The target is a bacterial HEPN domain-containing protein.

Target sequence: MIVKKHISRTLKDLDNRYNGAMHCSSIDESIYYSKLAILEYCGWIEEAFDNIVRRAVKGKLRSQPYKQMLETSVIGNNHGFQYKENFRPMLTRAIGIVAMEKLEKELDKSGNITILISELEAVKRDRDSAAHTWAQNATRTYPSPSITRSRLEKIHPIAKEIYSYVTKL

Starting minibinder: SKESMEMALELIDRLLRRLDRGRFDAAQFALLVEFSLSLLGIPKDEASDIASKIRKKDSTISKDTKKKILNKLRDKLKKKIKS

Predicted structure:
Amino acid sequence: MIVKKHISRTLKDLDNRYNGAMHCSSIDESIYYSKLAILEYCGWIEEAFDNIVRRAVKGKLRSQPYKQMLETSVIGNNHGFQYKENFRPMLTRAIGIVAMEKLEKELDKSGNITILISELEAVKRDRDSAAHTWAQNATRTYPSPSITRSRLEKIHPIAKEIYSYVTKL
Amino acid sequence: SKESMEMALELIDRLLRRLDRGRFDAAQFALLVEFSLSLLGIPKDEASDIASKIRKKDSTISKDTKKKILNKLRDKLKKKIKS
């Protein structure tokens, strides 16, 4: 199951601290909260995608070497959360191209593939910006944690839909 | 502030678990180091310089060394909260 309880609480706490810092004119501190929110959210996305892959093969891998191959060669070799470059290839390695094509057709009916791709691209831009050192912050703006919370609310139901689909394979 | 230090402790604990059992984000590590040093009173330019060096050298820093760094920051933050 793709759950948002812990990430929602973390982002809410960071949002509250961001707002507090802004009220006290602590702009430098507010930047930390914005960056931390982005990076925590990206970590949650990666974990959600890994869990979709694990669910897709649950009960279907019988030997320990293949269970370990899932964790090392399928999941461990993936580096990133972009749809076309990372998630789709990773899931395809677990379920095959025929099942992946069927999954995409079902997700296309709801229009959720387009939304997912757009949100993951936006988060990647935010993540790359947030990875810069403090010395490079002077001219940059970062989304408030409230924007990151809104992104979570868009992605979570799509991640649940994909999870639900792979449970039926 | 005490609340900010408590938030940093929670994030350090989560990153330590990810280092052992999940994906580790080098940018998140460097940022959390920078944030923690700032909370411990290190000037922002110095904290940023340390974080930049960690980020640049991430591939050469062992898992054990990253764990030692995070544990040290956690211990110092806990001590400062109690003082």

None of these binders has been made or tested, so every structure and outcome is a prediction.

## Round 1: R23Q

Problem: The binder's loop residue R23 forms a salt bridge with target D50, packs against E46 and I75, and hydrogen-bonds to the backbone of I75 and N78. Can glutamine do this job?

Solution: R23Q scores below the starting design, which remains the running best. Q23 only grazes target E47, D50 and R54, probably lacking the reach and charge this acidic patch favors.

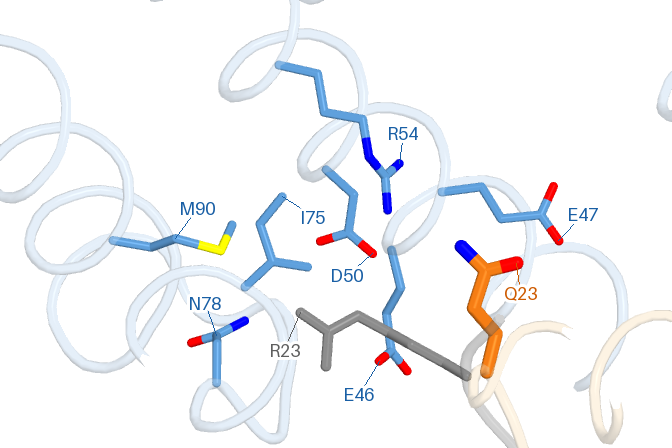
R23Q near target E46, D50, I75 and N78, with the old side chain gray, the new one orange and target residues blue. Here and below, any dashes link polar atoms that lie close in one sampled model; the text follows the consensus of the predictions, so the two can differ.

## Round 2: E3D

Problem: In binder helix 1, E3 makes a backbone hydrogen bond with target R17. What does shortening it to aspartate do?

Solution: The design ranks about level, and the change is not kept. D3 makes the same bond, which plausibly depends little on side-chain length.

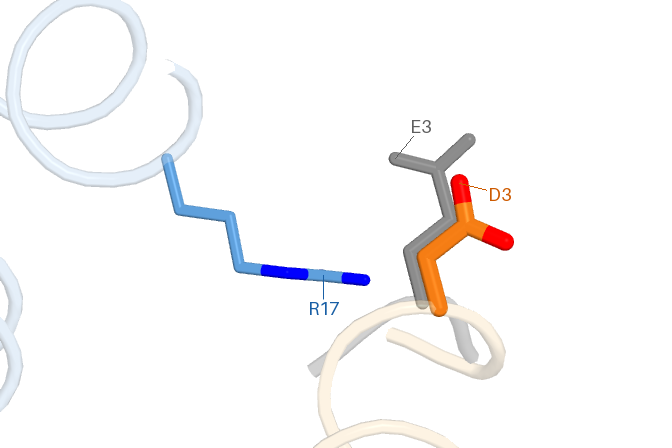
E3D beside target R17.

## Round 3: L11Q

Problem: Binder L11, in helix 1, rests against target L36 and E40. Does polar glutamine suit this spot?

Solution: L11Q is predicted to destabilize the complex and is dropped. Q11 touches L36 but leaves E40, and an amide is probably a poorer partner for the target's leucine.

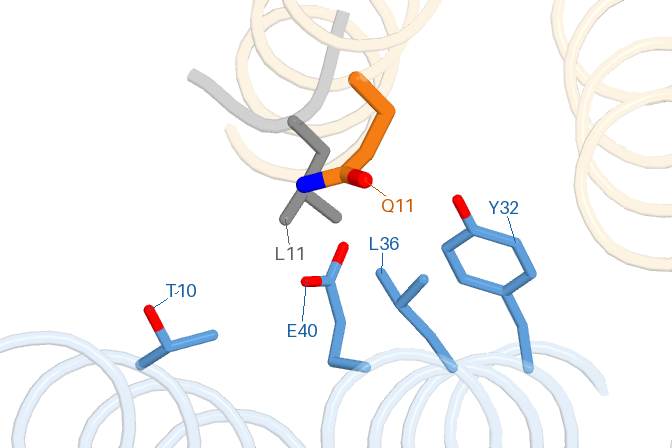
L11Q with target L36 and E40.

## Round 4: E10R

Problem: Binder E10, in helix 1, lies close to target D13, another acid. What happens when arginine reverses its charge?

Solution: E10R ranks higher and becomes the running best. R10 forms a salt bridge with D13. Turning repulsion into attraction apparently outweighs the new proximity to the target's positive R9.

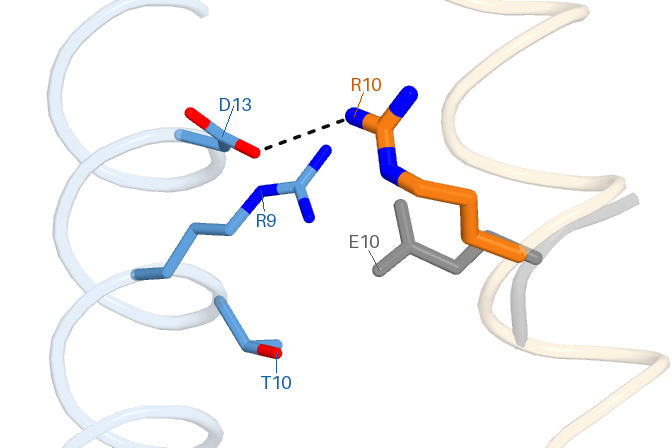
E10R with target R9, T10 and D13.

## Round 5: M7K and K44R

Problem: Binder M7 nestles among target D13, L14, R17 and Y33, while K44, in helix 3, pairs with target D28. How do lysine at 7 and arginine at 44 fare?

Solution: The pair scores far below the running best. R44 keeps its salt bridge and adds contact with target W134. K7 loses R17 and Y33 and pairs with D13, while binder R10 loses that partner. Charge in a partly hydrophobic site is the likelier cause, though neither change is tried alone.

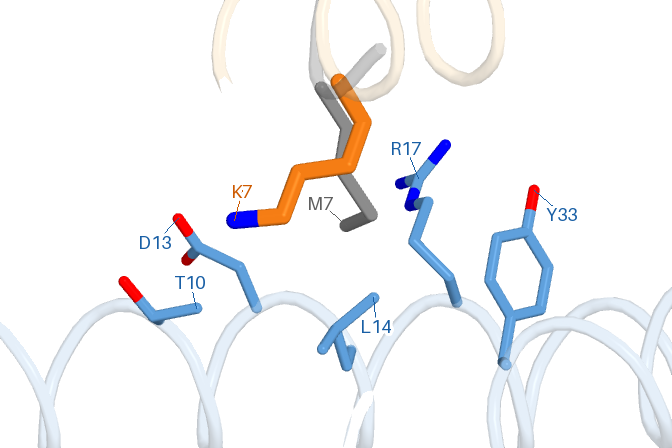
M7K among target D13, L14, R17 and Y33.

## Round 6: L31F and L32D

Problem: In binder helix 2, L31 contacts target Y32, K35, L36 and L39, and L32 just brushes L36. Is there room for phenylalanine and aspartate, respectively?

Solution: Together they are expected to reduce affinity sharply. F31 loses L36, D32 sits near the target's negative E40, and binder E34 loses its hydrogen bond to Y32. Bulk, repulsion or both could be responsible.

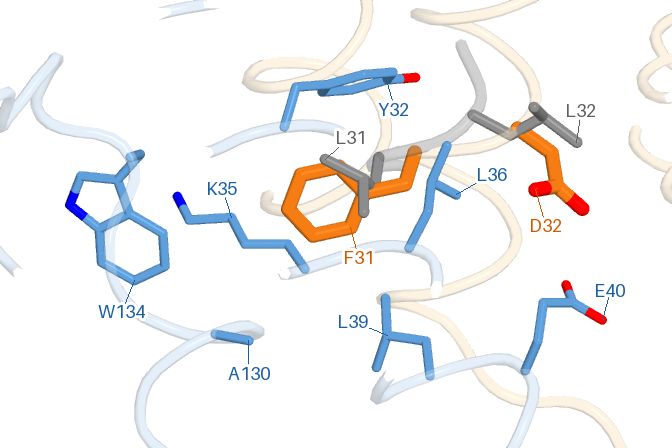
L31F and L32D with target Y32, K35, L36, L39 and E40.

## Round 7: M7L and R23K

Problem: Binder M7 touches target D13, L14, R17 and Y33, and R23 holds D50 and the backbone of I75 and N78. Are leucine and lysine close enough substitutes?

Solution: This design ranks lower than the running best. L7 reaches only L14 and R17. K23 retains the salt bridge and hydrogen bonds but trades packing against E46 and D50 for I75. Either altered fit may explain the drop.

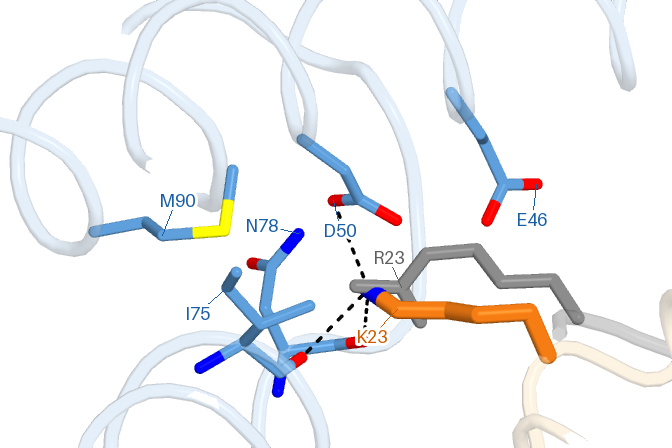
R23K with target E46, D50, I75 and N78.

## Round 8: A30V and L31P

Problem: Binder A30 touches target W134, and L31 sits among Y32, K35, L36 and L39. What follows from valine at 30 and proline at 31?

Solution: The pair is predicted to destabilize the complex severely. V30 has no lasting target contact, and P31 keeps only K35. Proline may also distort helix 2, although its effect cannot be separated from valine's.

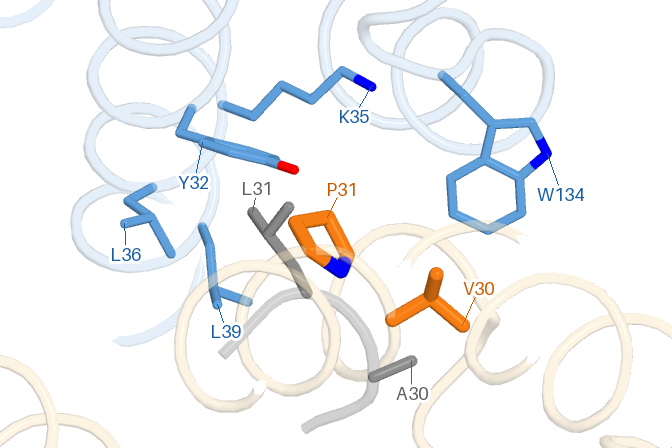
A30V and L31P with target Y32, K35, L36, L39 and W134.

## Round 9: R14K and F35L

Problem: Binder R14, in helix 1, hydrogen-bonds to target T10 and pairs with E40. F35, in helix 2, lies against target Y32, Y33 and L36. Will lysine and leucine serve in their places?

Solution: The variant ranks much lower, and the binder shifts on the target. K14 keeps E40 but loses T10, L35 exchanges Y33 for K35, and binder R10 parts from D13. Either change might have unseated the helices.

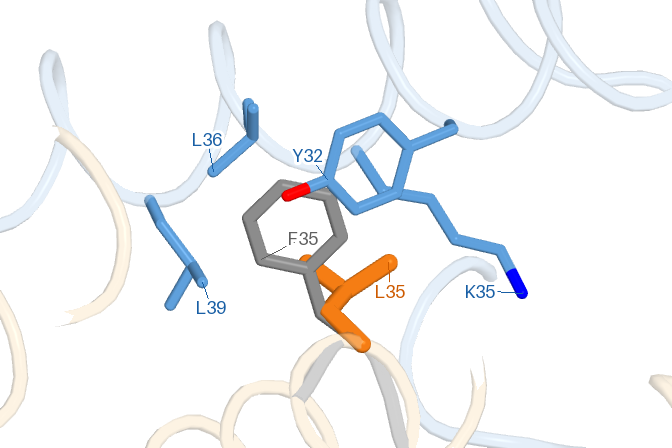
F35L with target Y32, K35 and L36, the old binder overlaid on the new pose.

## Round 10: L11N and L31Y

Problem: Binder L11 and L31 both touch target L36, with L11 also meeting E40 and L31 meeting Y32, K35 and L39. How does the site respond to asparagine at 11 and tyrosine at 31?

Solution: The design scores far below the running best. It has no reliable predicted placement, so its contacts are unknown. Adding polarity on both sides of L36 is a plausible cause.

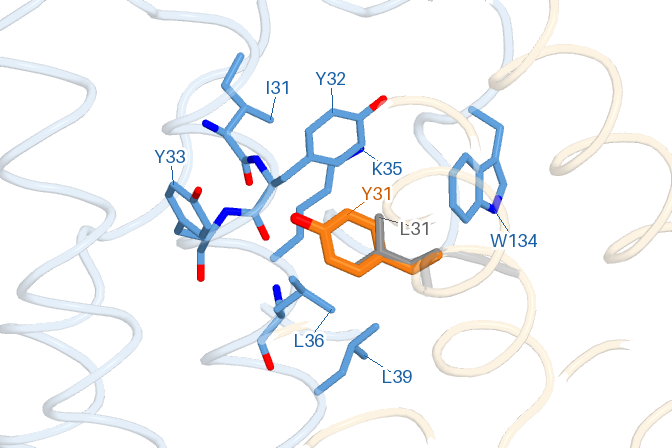
L31Y near target Y32, K35, L36 and L39, the variant overlaid on the earlier design's pose.

## Round 11: F35M

Problem: The ring of binder F35 meets target Y32, Y33 and L36. Can flexible methionine cover the same surface?

Solution: A large reduction in affinity is expected. M35 touches only L36, losing both tyrosines. This single change suggests that a broad aromatic face matters here beyond hydrophobicity alone.

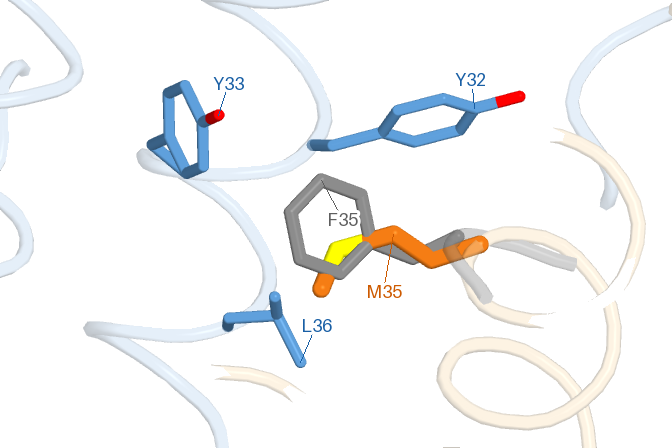
F35M with target Y32, Y33 and L36.

## Round 12: E34I

Problem: Binder E34, in helix 2, hydrogen-bonds to target Y32 and lies against both Y32 and W134. Would isoleucine suit these aromatic neighbors?

Solution: E34I ranks far lower. I34 still touches Y32 but loses the hydrogen bond and W134, and binder F35 loses Y32. The missing polar tip, the branched shape or both may be at fault.

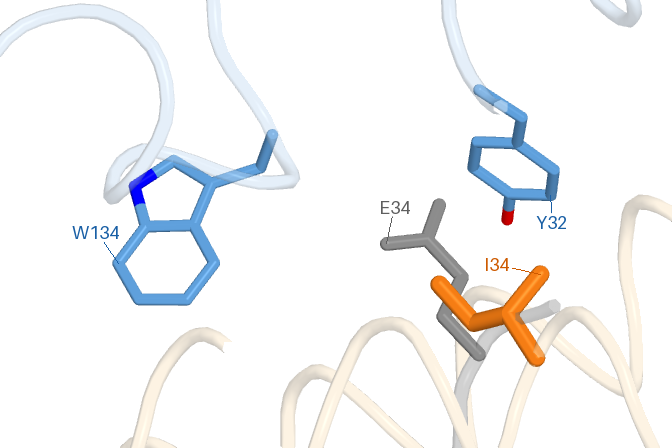
E34I with target Y32 and W134.

## Round 13: E34M

Problem: What if binder E34, with its bond to target Y32 and contact with W134, becomes unbranched methionine?

Solution: This too is predicted to destabilize the complex greatly. M34 packs against both rings but makes no hydrogen bond. Taken with E34I, this points to glutamate's carboxylate as the important feature.

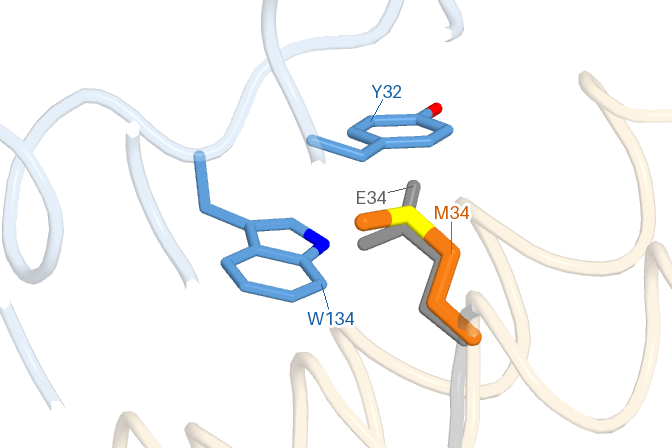
E34M with target Y32 and W134.

## Round 14: L32I

Problem: Binder L32 makes only glancing contact with target L36. Does its isomer, isoleucine, make a difference?

Solution: The variant scores about the same and is not carried forward. I32 is just as marginal to the interface, which likely explains the indifference.

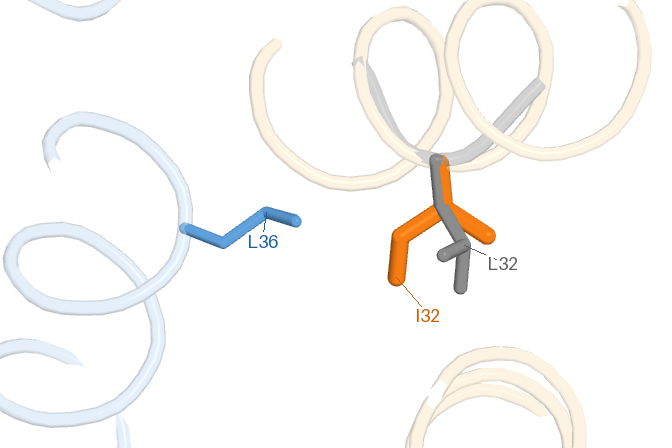
L32I beside target L36.

## Round 15: D25E and K44N

Problem: The binder's loop residue D25 forms a salt bridge with target R127, and K44 forms one with target D28. What do glutamate at 25 and asparagine at 44 bring?

Solution: The pair is expected to reduce affinity. E25 keeps its bridge, whereas neutral N44 only skims target D28 and Y32. The lost charge pair is a likely cause, but D25E may contribute.

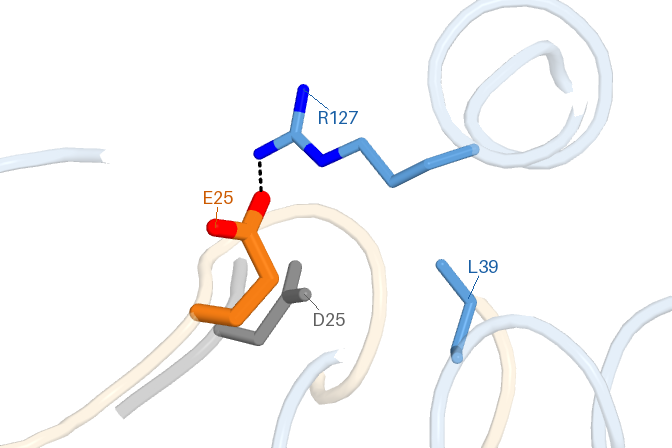
D25E with target L39 and R127.

## Round 16: D25E and A30G

Problem: Binder D25 pairs with target R127, and A30 leans on target W134. How does D25E fare alongside glycine at 30?

Solution: The combination scores below the running best. E25 again holds R127, but G30 loses W134, and glycine tends to loosen helices. Since both designs carrying D25E rank lower, that change cannot be cleared either.

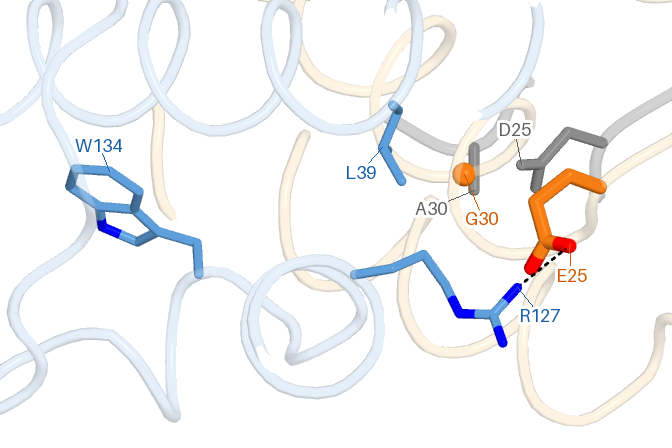
D25E and A30G with target L39, R127 and W134.

## Round 17: L31H

Problem: Binder L31 occupies the space between target Y32, K35, L36 and L39. How does histidine do there?

Solution: L31H ranks much lower. H31 gains a hydrogen bond to the backbone of target A130 but gives up Y32 and L36. A polar ring seems a poor match for this largely nonpolar site.

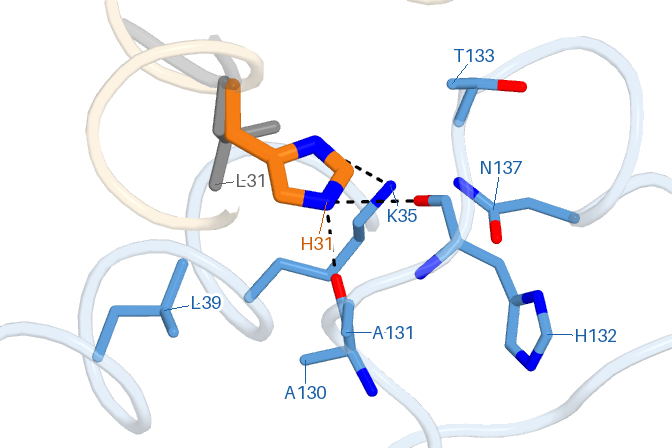
L31H with target K35, L39 and A130.

## Round 18: Q28H and L31V

Problem: Binder Q28, in helix 2, touches target L39 and hydrogen-bonds to E40, while L31 contacts Y32, K35, L36 and L39. What do histidine at 28 and valine at 31 do together?

Solution: The pair is predicted to stabilize the complex and becomes the running best. H28 packs against L39 and E40 without the hydrogen bond. V31 loses Y32 but keeps K35, L36 and L39, and binder L32 now packs against L36. Helix 2 may be settling more snugly, though neither change can be credited alone.

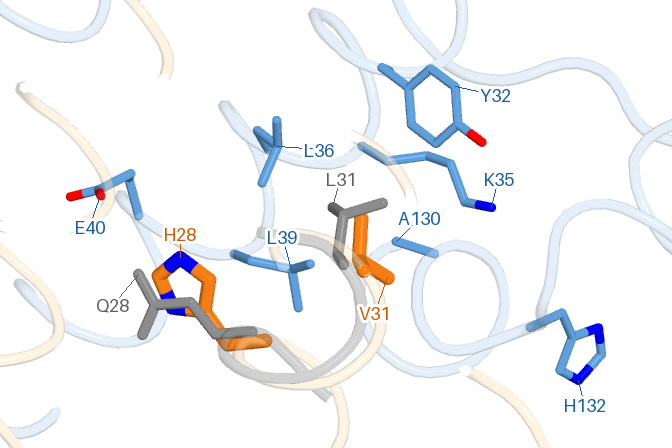
Q28H and L31V with target K35, L36, L39 and E40.

## What the target favors

The best design overall carries E10R, Q28H and L31V and ranks far higher than the start, with a confidently predicted interface.

Final sequence: SKESMEMALRLIDRLLRRLDRGRFDAAHFAVLVEFSLSLLGIPKDEASDIASKIRKKDSTISKDTKKKILNKLRDKLKKKIKS

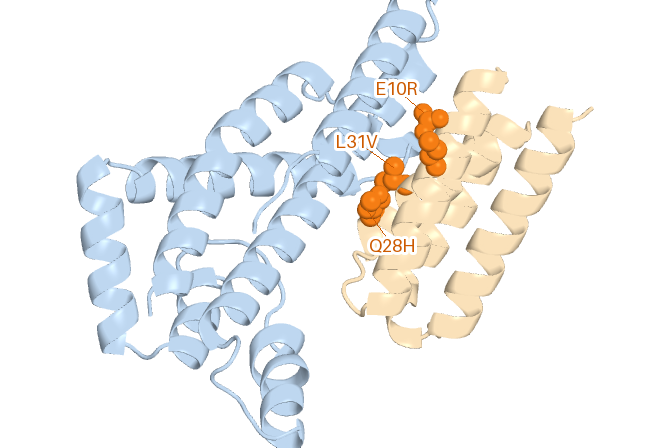
The final complex, with the target pale blue, the binder pale orange and the changed side chains as orange spheres.

The predictions favor a nonpolar core around target L36: leucine at binder position 11, a compact aliphatic side chain at 31, and phenylalanine at 35 to cover the target's tyrosines. Methionine at 7 and alanine at 30 also appear worth keeping, although they were changed only in pairs.

Around that core, they favor matched charges. Binder R10, R14, R23 and K44 meet target D13, E40, D50 and D28, respectively, and binder D25 meets target R127. Position 34 prefers hydrogen-bonding glutamate beside target Y32 and W134. Histidine fits at 28, at least alongside V31, and positions 3 and 32 tolerate the conservative changes tried.

The predictions argue against polar groups in the core, rings or proline at 31, losing the aromatic ring at 35, purely hydrophobic side chains at 34, and removing positive charges that face the target's acids.